The target is Protein ren, from Enterobacteriaceae.

Target sequence: MSAKTMKGKQAILRYLETHKTFTAKDVATECGMTINCITKNALDLERARKIVLVSKVWRTVTYRLATPEEQDGTGAQLH

Starting nanobody (numbered sequentially, like the target): DVQLQASGGGSVQAGGSLRLSCVASQNPGLQGLAGWYRQVPGSQRERVALIIAGITDYAGSVEGRFTISRDNAKNSIYLQMNNLKPEDSAVYYCRARNYDEYWGQGTQVTVSS

Predicted starting complex, target first:
Amino acid sequence: MSAKTMKGKQAILRYLETHKTFTAKDVATECGMTINCITKNALDLERARKIVLVSKVWRTVTYRLATPEEQDGTGAQLH
Amino acid sequence: DVQLQASGGGSVQAGGSLRLSCVASQNPGLQGLAGWYRQVPGSQRERVALIIAGITDYAGSVEGRFTISRDNAKNSIYLQMNNLKPEDSAVYYCRARNYDEYWGQGTQVTVSS
């Protein structure tokens, strides 16, 4: 549903207002949404080139905001 | 290093409009997290509007009246402020954060009743 999807993306963006990186667990814990909801929204943002993977440790994926080059598709990044 | 220049403040009557501008000195200064904050003397700086990757978020007190936008070609963000109220009077600051955090110097908005 678009309203829930916007809330999840907004939760990620509010978290990034005060943090340089995020995991789905961190955002979910702070905003009270489920980890699955945040994970789905993070995947949407990544597919749209708005965030990029920083690291994957065990099953935890850490993201940051994409640079302008990454948003434009000029870098060899995950897409 | 990125420098932010905010402008467009001034004095208006209640119900009026102003458009604030913030230009970054170099790319990619405003293409990450960007936003507008405001502060009244003696209070903490409060978030007014954010824009990140085309997604916007507003403080409840300004939703429906203010609009944040970004022009990447001009390396600028804007805040269109409509139906201004006396409680909107403040110094308005633009902020950018990609890896490091940058703030503009602020522009005064004064709304008379």

Every structure and binding outcome here comes from computation rather than experiment.

Q: How does p.Ile52Leu, in the binder's CDR2, compare with the starting design?

A: It is predicted to be beneficial and becomes the current lead. Ile52 rests against target Leu13 and Leu65; leucine keeps both and also reaches Lys50. Binder Leu33 meanwhile leaves target Glu17 for Leu13, Leu16 and Leu65. Moving the side chain's branch farther from the backbone may let these hydrophobic surfaces fit more closely.

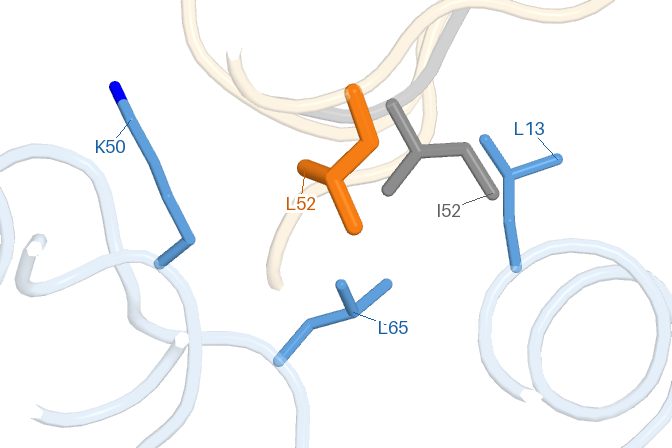
The p.Ile52Leu site, with the old side chain in gray, the new in orange, and target Leu13, Lys50 and Leu65 in blue. Throughout, dashed lines are the polar contacts of just the one model drawn; the description keeps to bonds found in a majority of the models.

Q: What does the neighboring CDR2 mutation p.Ala53Gly do?

A: The variant is predicted to bind better and is carried forward. Alanine packs against target Lys50, which glycine only grazes. Elsewhere, binder Gln31 gains a backbone hydrogen bond to target Gln71, and binder Ile55 meets target Met1. Removing the methyl group may free the loop to settle differently.

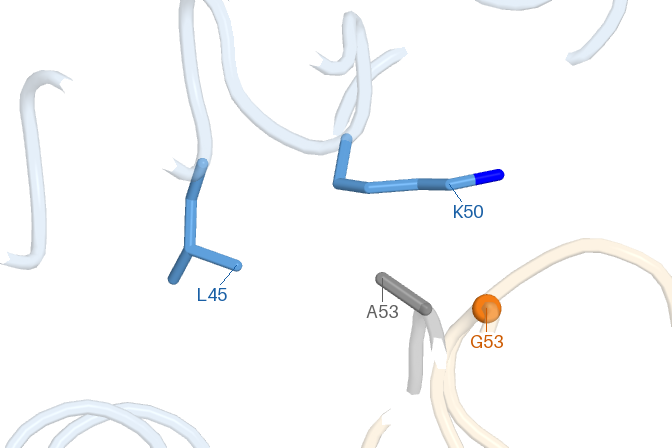
The p.Ala53Gly site beside target Leu45 and Lys50.

Q: How does p.Arg95His, in CDR3, fare?

A: It is predicted to be deleterious, so the current lead stands. Arg95 hydrogen-bonds to the backbone of target Glu17, whereas the shorter histidine hardly reaches it. Binder Leu33 and Arg97 gain contacts with Glu17, but these apparently do not compensate, and binder Ile55 loses target Met1.

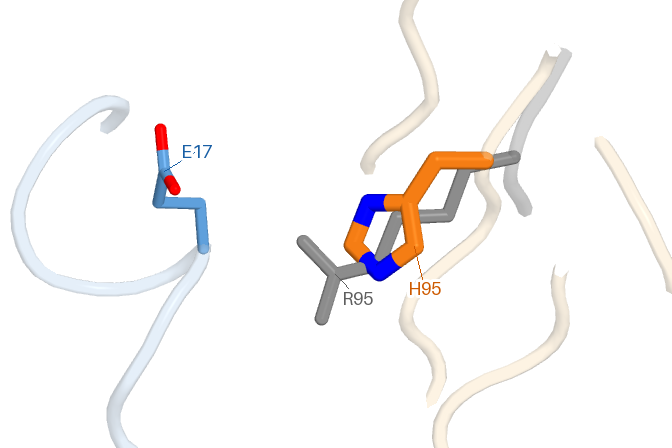
The p.Arg95His site with target Glu17.

Q: What follows from combining p.Leu52Arg and p.Thr56Leu in CDR2?

A: This is a far poorer predicted binder and is dropped. In the current lead, Leu52 contacts target Leu13, Lys50 and Leu65, and binder Thr56 makes a backbone hydrogen bond to target Gln10. The variant cannot be placed reliably, so its contacts are unknown. A positive charge among leucines and beside a lysine is a plausible problem, but neither mutation is tested alone.

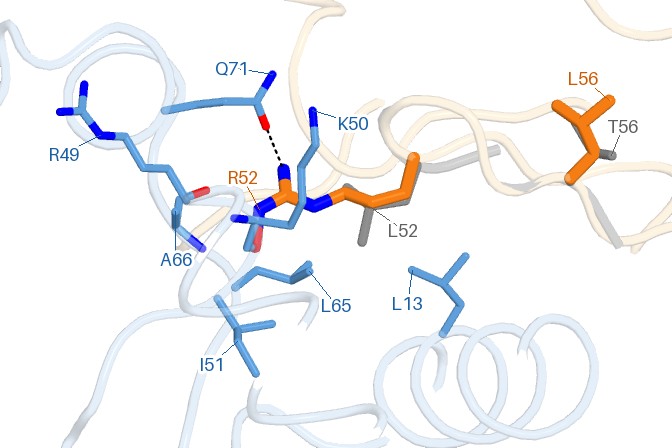
The p.Leu52Arg and p.Thr56Leu sites, with target residues including Leu13, Lys50 and Leu65.

Q: What about p.Pro28Asn in CDR1 with p.Ile55Val in CDR2?

A: Together they are predicted to be beneficial, and both enter the current lead. Asparagine lies against target Pro68, as proline does. The smaller valine keeps target Lys9 and Leu13 but gives up Met1 and Met6, while binder Arg97 shifts its packing from target Glu17 to Leu65. These contacts do not clearly explain the gain or assign it to either mutation.

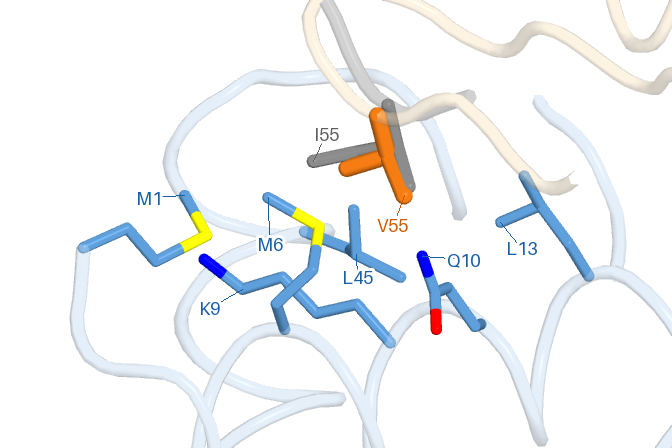
The p.Ile55Val site, with target residues including Met1, Met6, Lys9 and Leu13.

Q: How do p.Thr56Ile in CDR2 and p.Tyr99Arg in CDR3 affect the design?

A: The pair is predicted to be neutral and is not kept. Binder position 56 retains its bond to target Gln10, as suits a backbone interaction. Tyr99 only brushes target Lys20, while arginine packs against Thr67 and forms a salt bridge with Glu69. The cost of stripping water from those charges may offset their attraction.

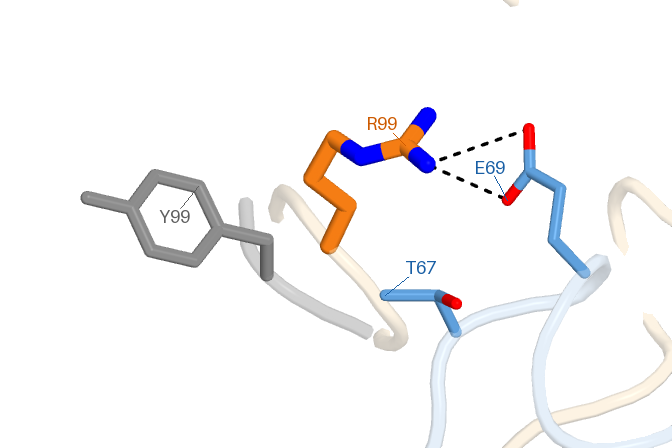
The p.Tyr99Arg site with target Thr67 and Glu69.

Q: What is the effect of p.Asn28Arg in CDR1 plus p.Leu50Phe in CDR2?

A: The variant is predicted to bind worse and is set aside. Arg28 keeps target Pro68 and adds a salt bridge with Asp72, and binder Tyr99 gains target Arg64. However, Leu50 packs against target Leu13 and Arg14, whereas phenylalanine meets Glu17 instead. The bulky ring may fit poorly against this helix, though the two mutations' effects cannot be separated.

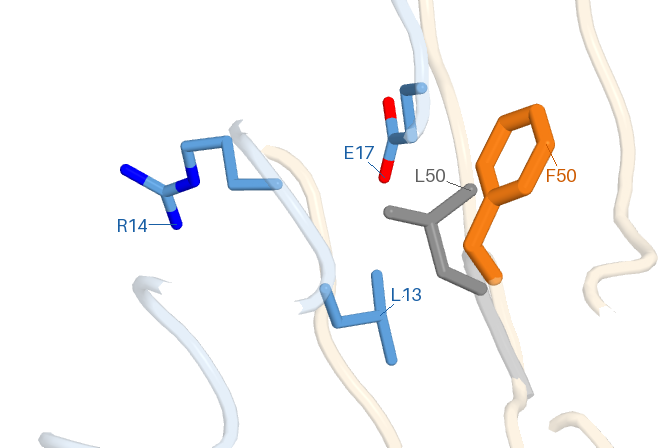
The p.Leu50Phe site with target Leu13, Arg14 and Glu17.

Q: How does p.Asn28Gly in CDR1 fare alongside p.Arg95Ile in CDR3?

A: The combination is predicted to be strongly deleterious and is discarded. Glycine nearly loses touch with target Pro68. Isoleucine, whose side chain cannot hydrogen-bond, forfeits the bond to the target Glu17 backbone and finds no stable partner. Binder Leu50 also loses target Arg14. Together with the histidine variant, this suggests that Arg95 matters, although Gly28 may share the blame.

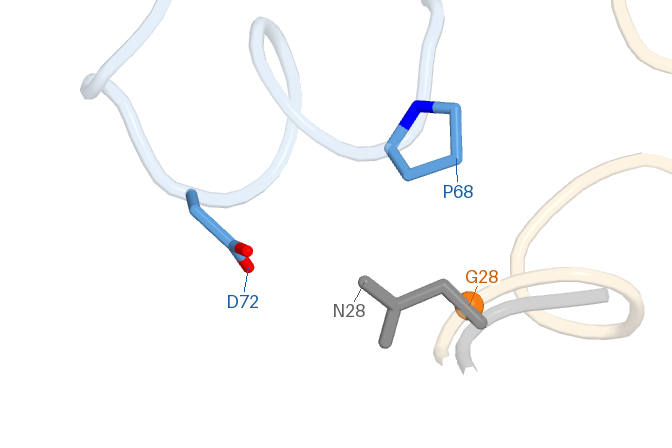
The p.Asn28Gly site with target Pro68 and Asp72.

Q: What happens with p.Gln31Ser and p.Leu33Ile, both in CDR1?

A: They give a poorer predicted binder, leaving the current lead unchanged. Serine keeps the backbone hydrogen bond to target Gln71 but loses glutamine's packing there and its bond to Asp72. Ile33 touches the same target leucines as Leu33. Elsewhere, binder Val55 and Arg97 lose target Leu13 and Leu65, respectively, while binder Leu50 and Arg95 gain contacts with target Glu17. Either the lost polar contact or looser hydrophobic packing could be responsible.

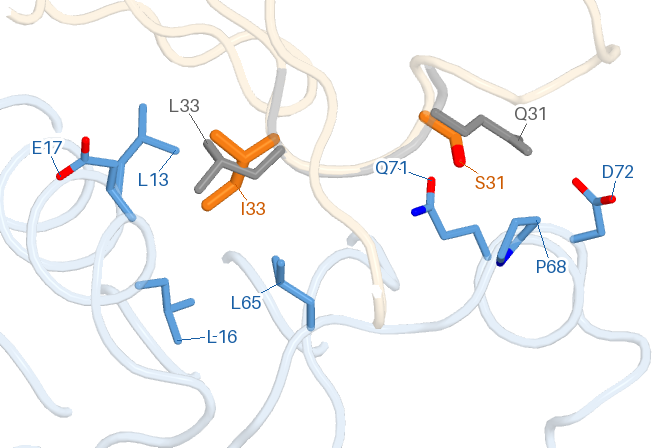
The p.Gln31Ser and p.Leu33Ile sites, with target residues including Leu13, Leu16, Leu65, Gln71 and Asp72.

Q: How does the CDR3 mutation p.Asn98Ser compare?

A: Predicted binding is about the same, and Asn98 stays. Asparagine skims target Leu65, and serine skims Leu65 and Ala66. Exchanging small polar residues probably matters little at the rim of the interface.

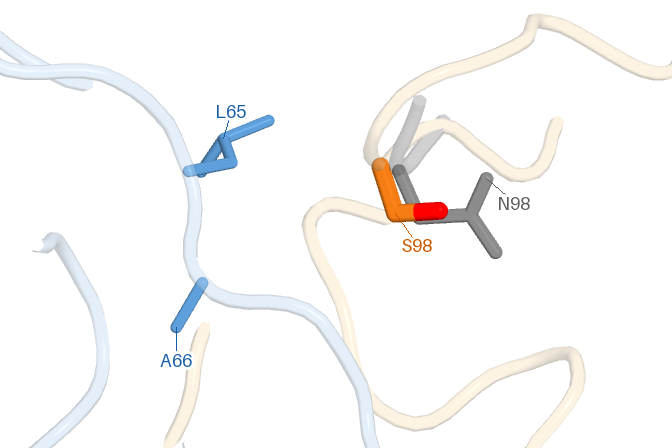
The p.Asn98Ser site with target Leu65 and Ala66.

Q: What does p.Gly32Tyr do in CDR1?

A: It is predicted to be deleterious and is not adopted. Glycine makes only glancing contact with target Gln71. Tyrosine packs against target Pro68, as binder Gln31 now does, but binder Arg97 moves from target Leu65 to Glu17. Accommodating the ring may disturb the neighboring loop.

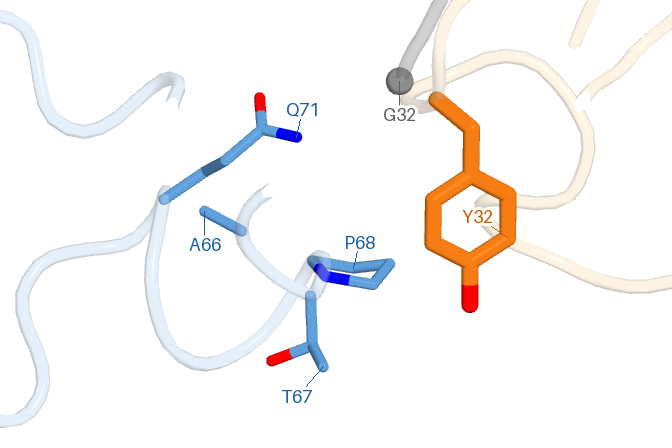
The p.Gly32Tyr site with target Ala66, Thr67, Pro68 and Gln71.

Q: And p.Gly32Ile, at the same position?

A: This variant is predicted to bind far worse, so glycine remains. Isoleucine also meets target Pro68, and binder Arg97 again trades target Leu65 for Glu17. Both results suggest a need for glycine's small size or backbone freedom, though the contacts do not explain why isoleucine costs more.

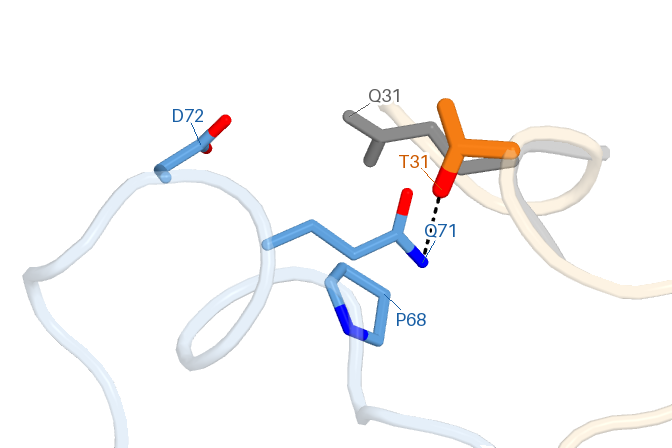
The p.Gly32Ile site with target Ala66, Pro68 and Gln71.

Q: What comes of pairing p.Gln31Thr in CDR1 with p.Asp57Gly in CDR2?

A: The result is a poorer predicted binder, and neither is kept. Threonine hydrogen-bonds to target Gln71 but lacks glutamine's backbone bond there and its bond to Asp72. Glycine removes binder Asp57's salt bridge with target Arg14 and most of its contact with Gln10. Losing that charge pair is a plausible cost, but it is not isolated here.

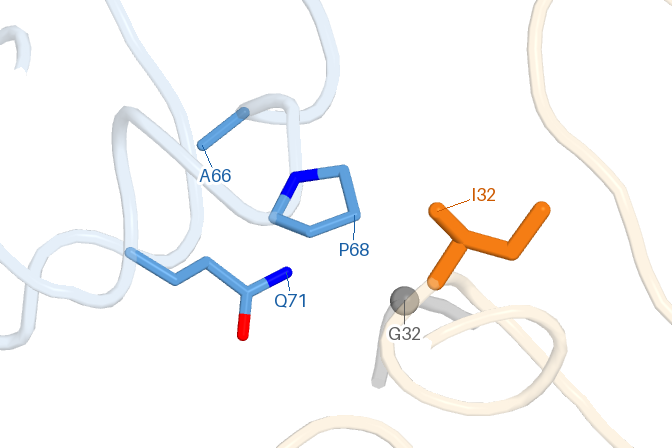
The p.Gln31Thr site with target Pro68, Gln71 and Asp72.

Q: How does p.Gln31Gly fare?

A: It is predicted to bind worse, and the current lead holds. The bonds to target Gln71 and Asp72 give way to a backbone bond to Lys50. Binder Gln26 and Asn28 gain contacts around target Pro68, but binder Tyr37, Leu50 and Leu52 lose packing against target Glu17, Arg14 and Lys50, respectively. A more flexible CDR1 may rearrange at the expense of the central interface.

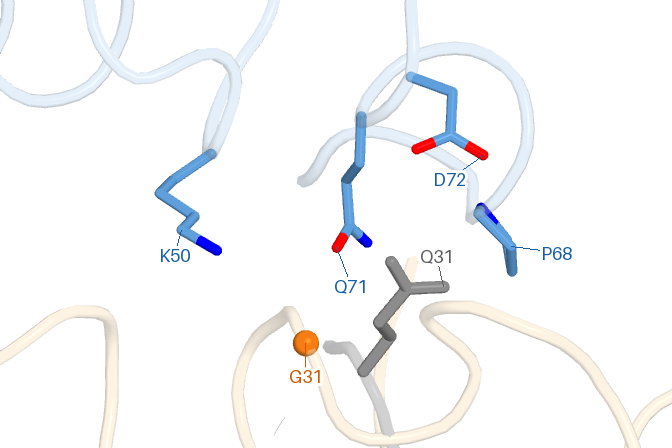
The p.Gln31Gly site with target Lys50, Pro68, Gln71 and Asp72.

Q: What does p.Gln31Ser do by itself?

A: It is predicted to be neutral and does not replace the current lead. Serine hydrogen-bonds to target Gln71, and glutamine's bond to Asp72 appears dispensable. This points to p.Leu33Ile, alone or in combination, as the liability in the earlier pair, perhaps because isoleucine branches close to the backbone.

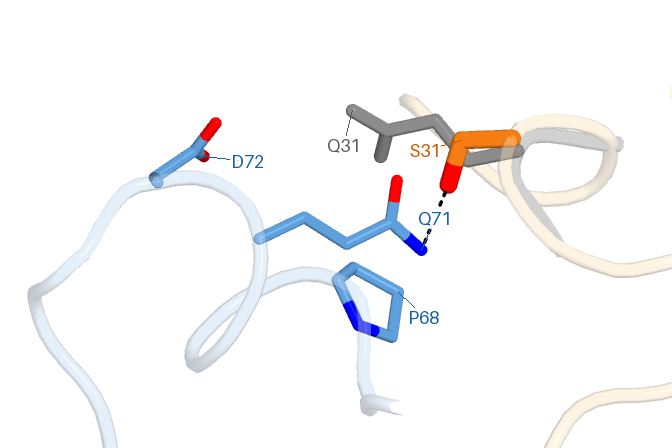
The p.Gln31Ser site with target Pro68, Gln71 and Asp72.

Q: What if p.Gln31Ser is joined by p.Gly54Asp in CDR2?

A: This is a better predicted binder and becomes the current lead. Ser31 gives up target Asp72 but bonds to Gln71 through both backbone and side chain. Gly54 has no stable target partner, and aspartate only grazes Met1, while binder Leu50 gains target Glu17. Since serine alone is neutral, Asp54 probably contributes, perhaps jointly with it, although its own faint contact does not explain how.

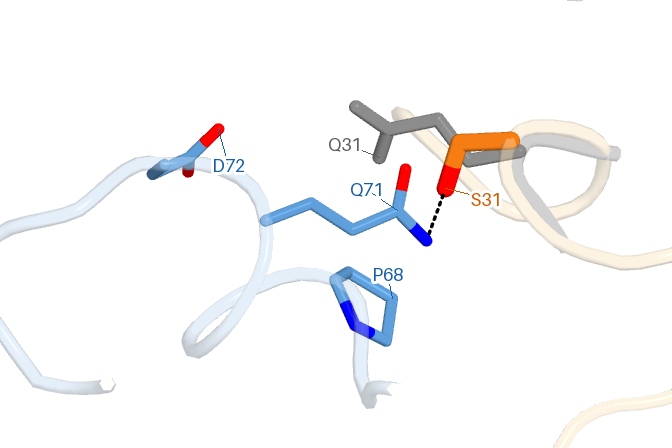
The p.Gln31Ser site in the paired variant, with target Pro68, Gln71 and Asp72.

That variant is the best overall, carrying p.Pro28Asn, p.Gln31Ser, p.Ile52Leu, p.Ala53Gly, p.Gly54Asp and p.Ile55Val. It is predicted to bind far better than the starting design, and its interface is modelled with confidence.

Final sequence: DVQLQASGGGSVQAGGSLRLSCVASQNNGLSGLAGWYRQVPGSQRERVALILGDVTDYAGSVEGRFTISRDNAKNSIYLQMNNLKPEDSAVYYCRARNYDEYWGQGTQVTVSS

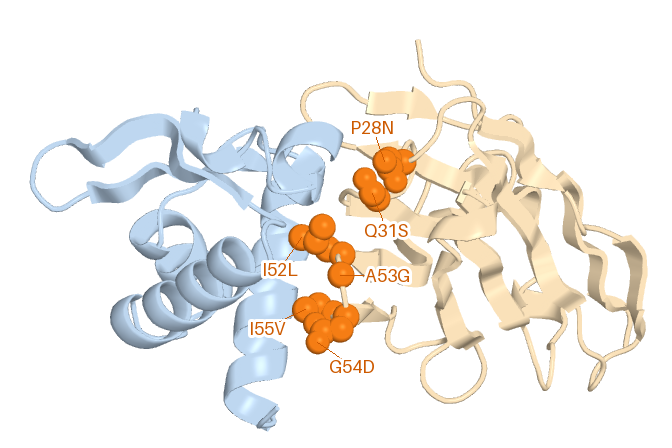
The final complex, with the target in pale blue, the binder in pale orange, and side chains that differ from the start as orange spheres.

Against this target, the predictions favor an aliphatic center. Binder Leu33, Leu50, Leu52 and Val55 gather around target Leu13, with Leu33 and Leu52 extending to target Leu65. Polar partners surround them: binder Tyr37, Arg47 and Arg95 engage target Glu17, binder Asp57 pairs with target Arg14, and binder Arg97 bonds to the backbone of target Leu16 while resting on Leu65. Of these partners, only Arg95 is tested alone, and its long hydrogen-bonding side chain is preferred. The predictions also favor glycine at binder positions 32 and 53, and serine or glutamine at 31 facing target Gln71, with Ser31 plus Asp54 faring best.

They disfavor bulk at binder position 32, glycine at 31 and shorter replacements for Arg95. Paired mutations also warn, less directly, against Arg52, Phe50, Ile33 and removing Asp57. Neither variant that adds a salt bridge to target Glu69 or Asp72 improves predicted binding, so preserving the fit around the target's leucines appears to matter more.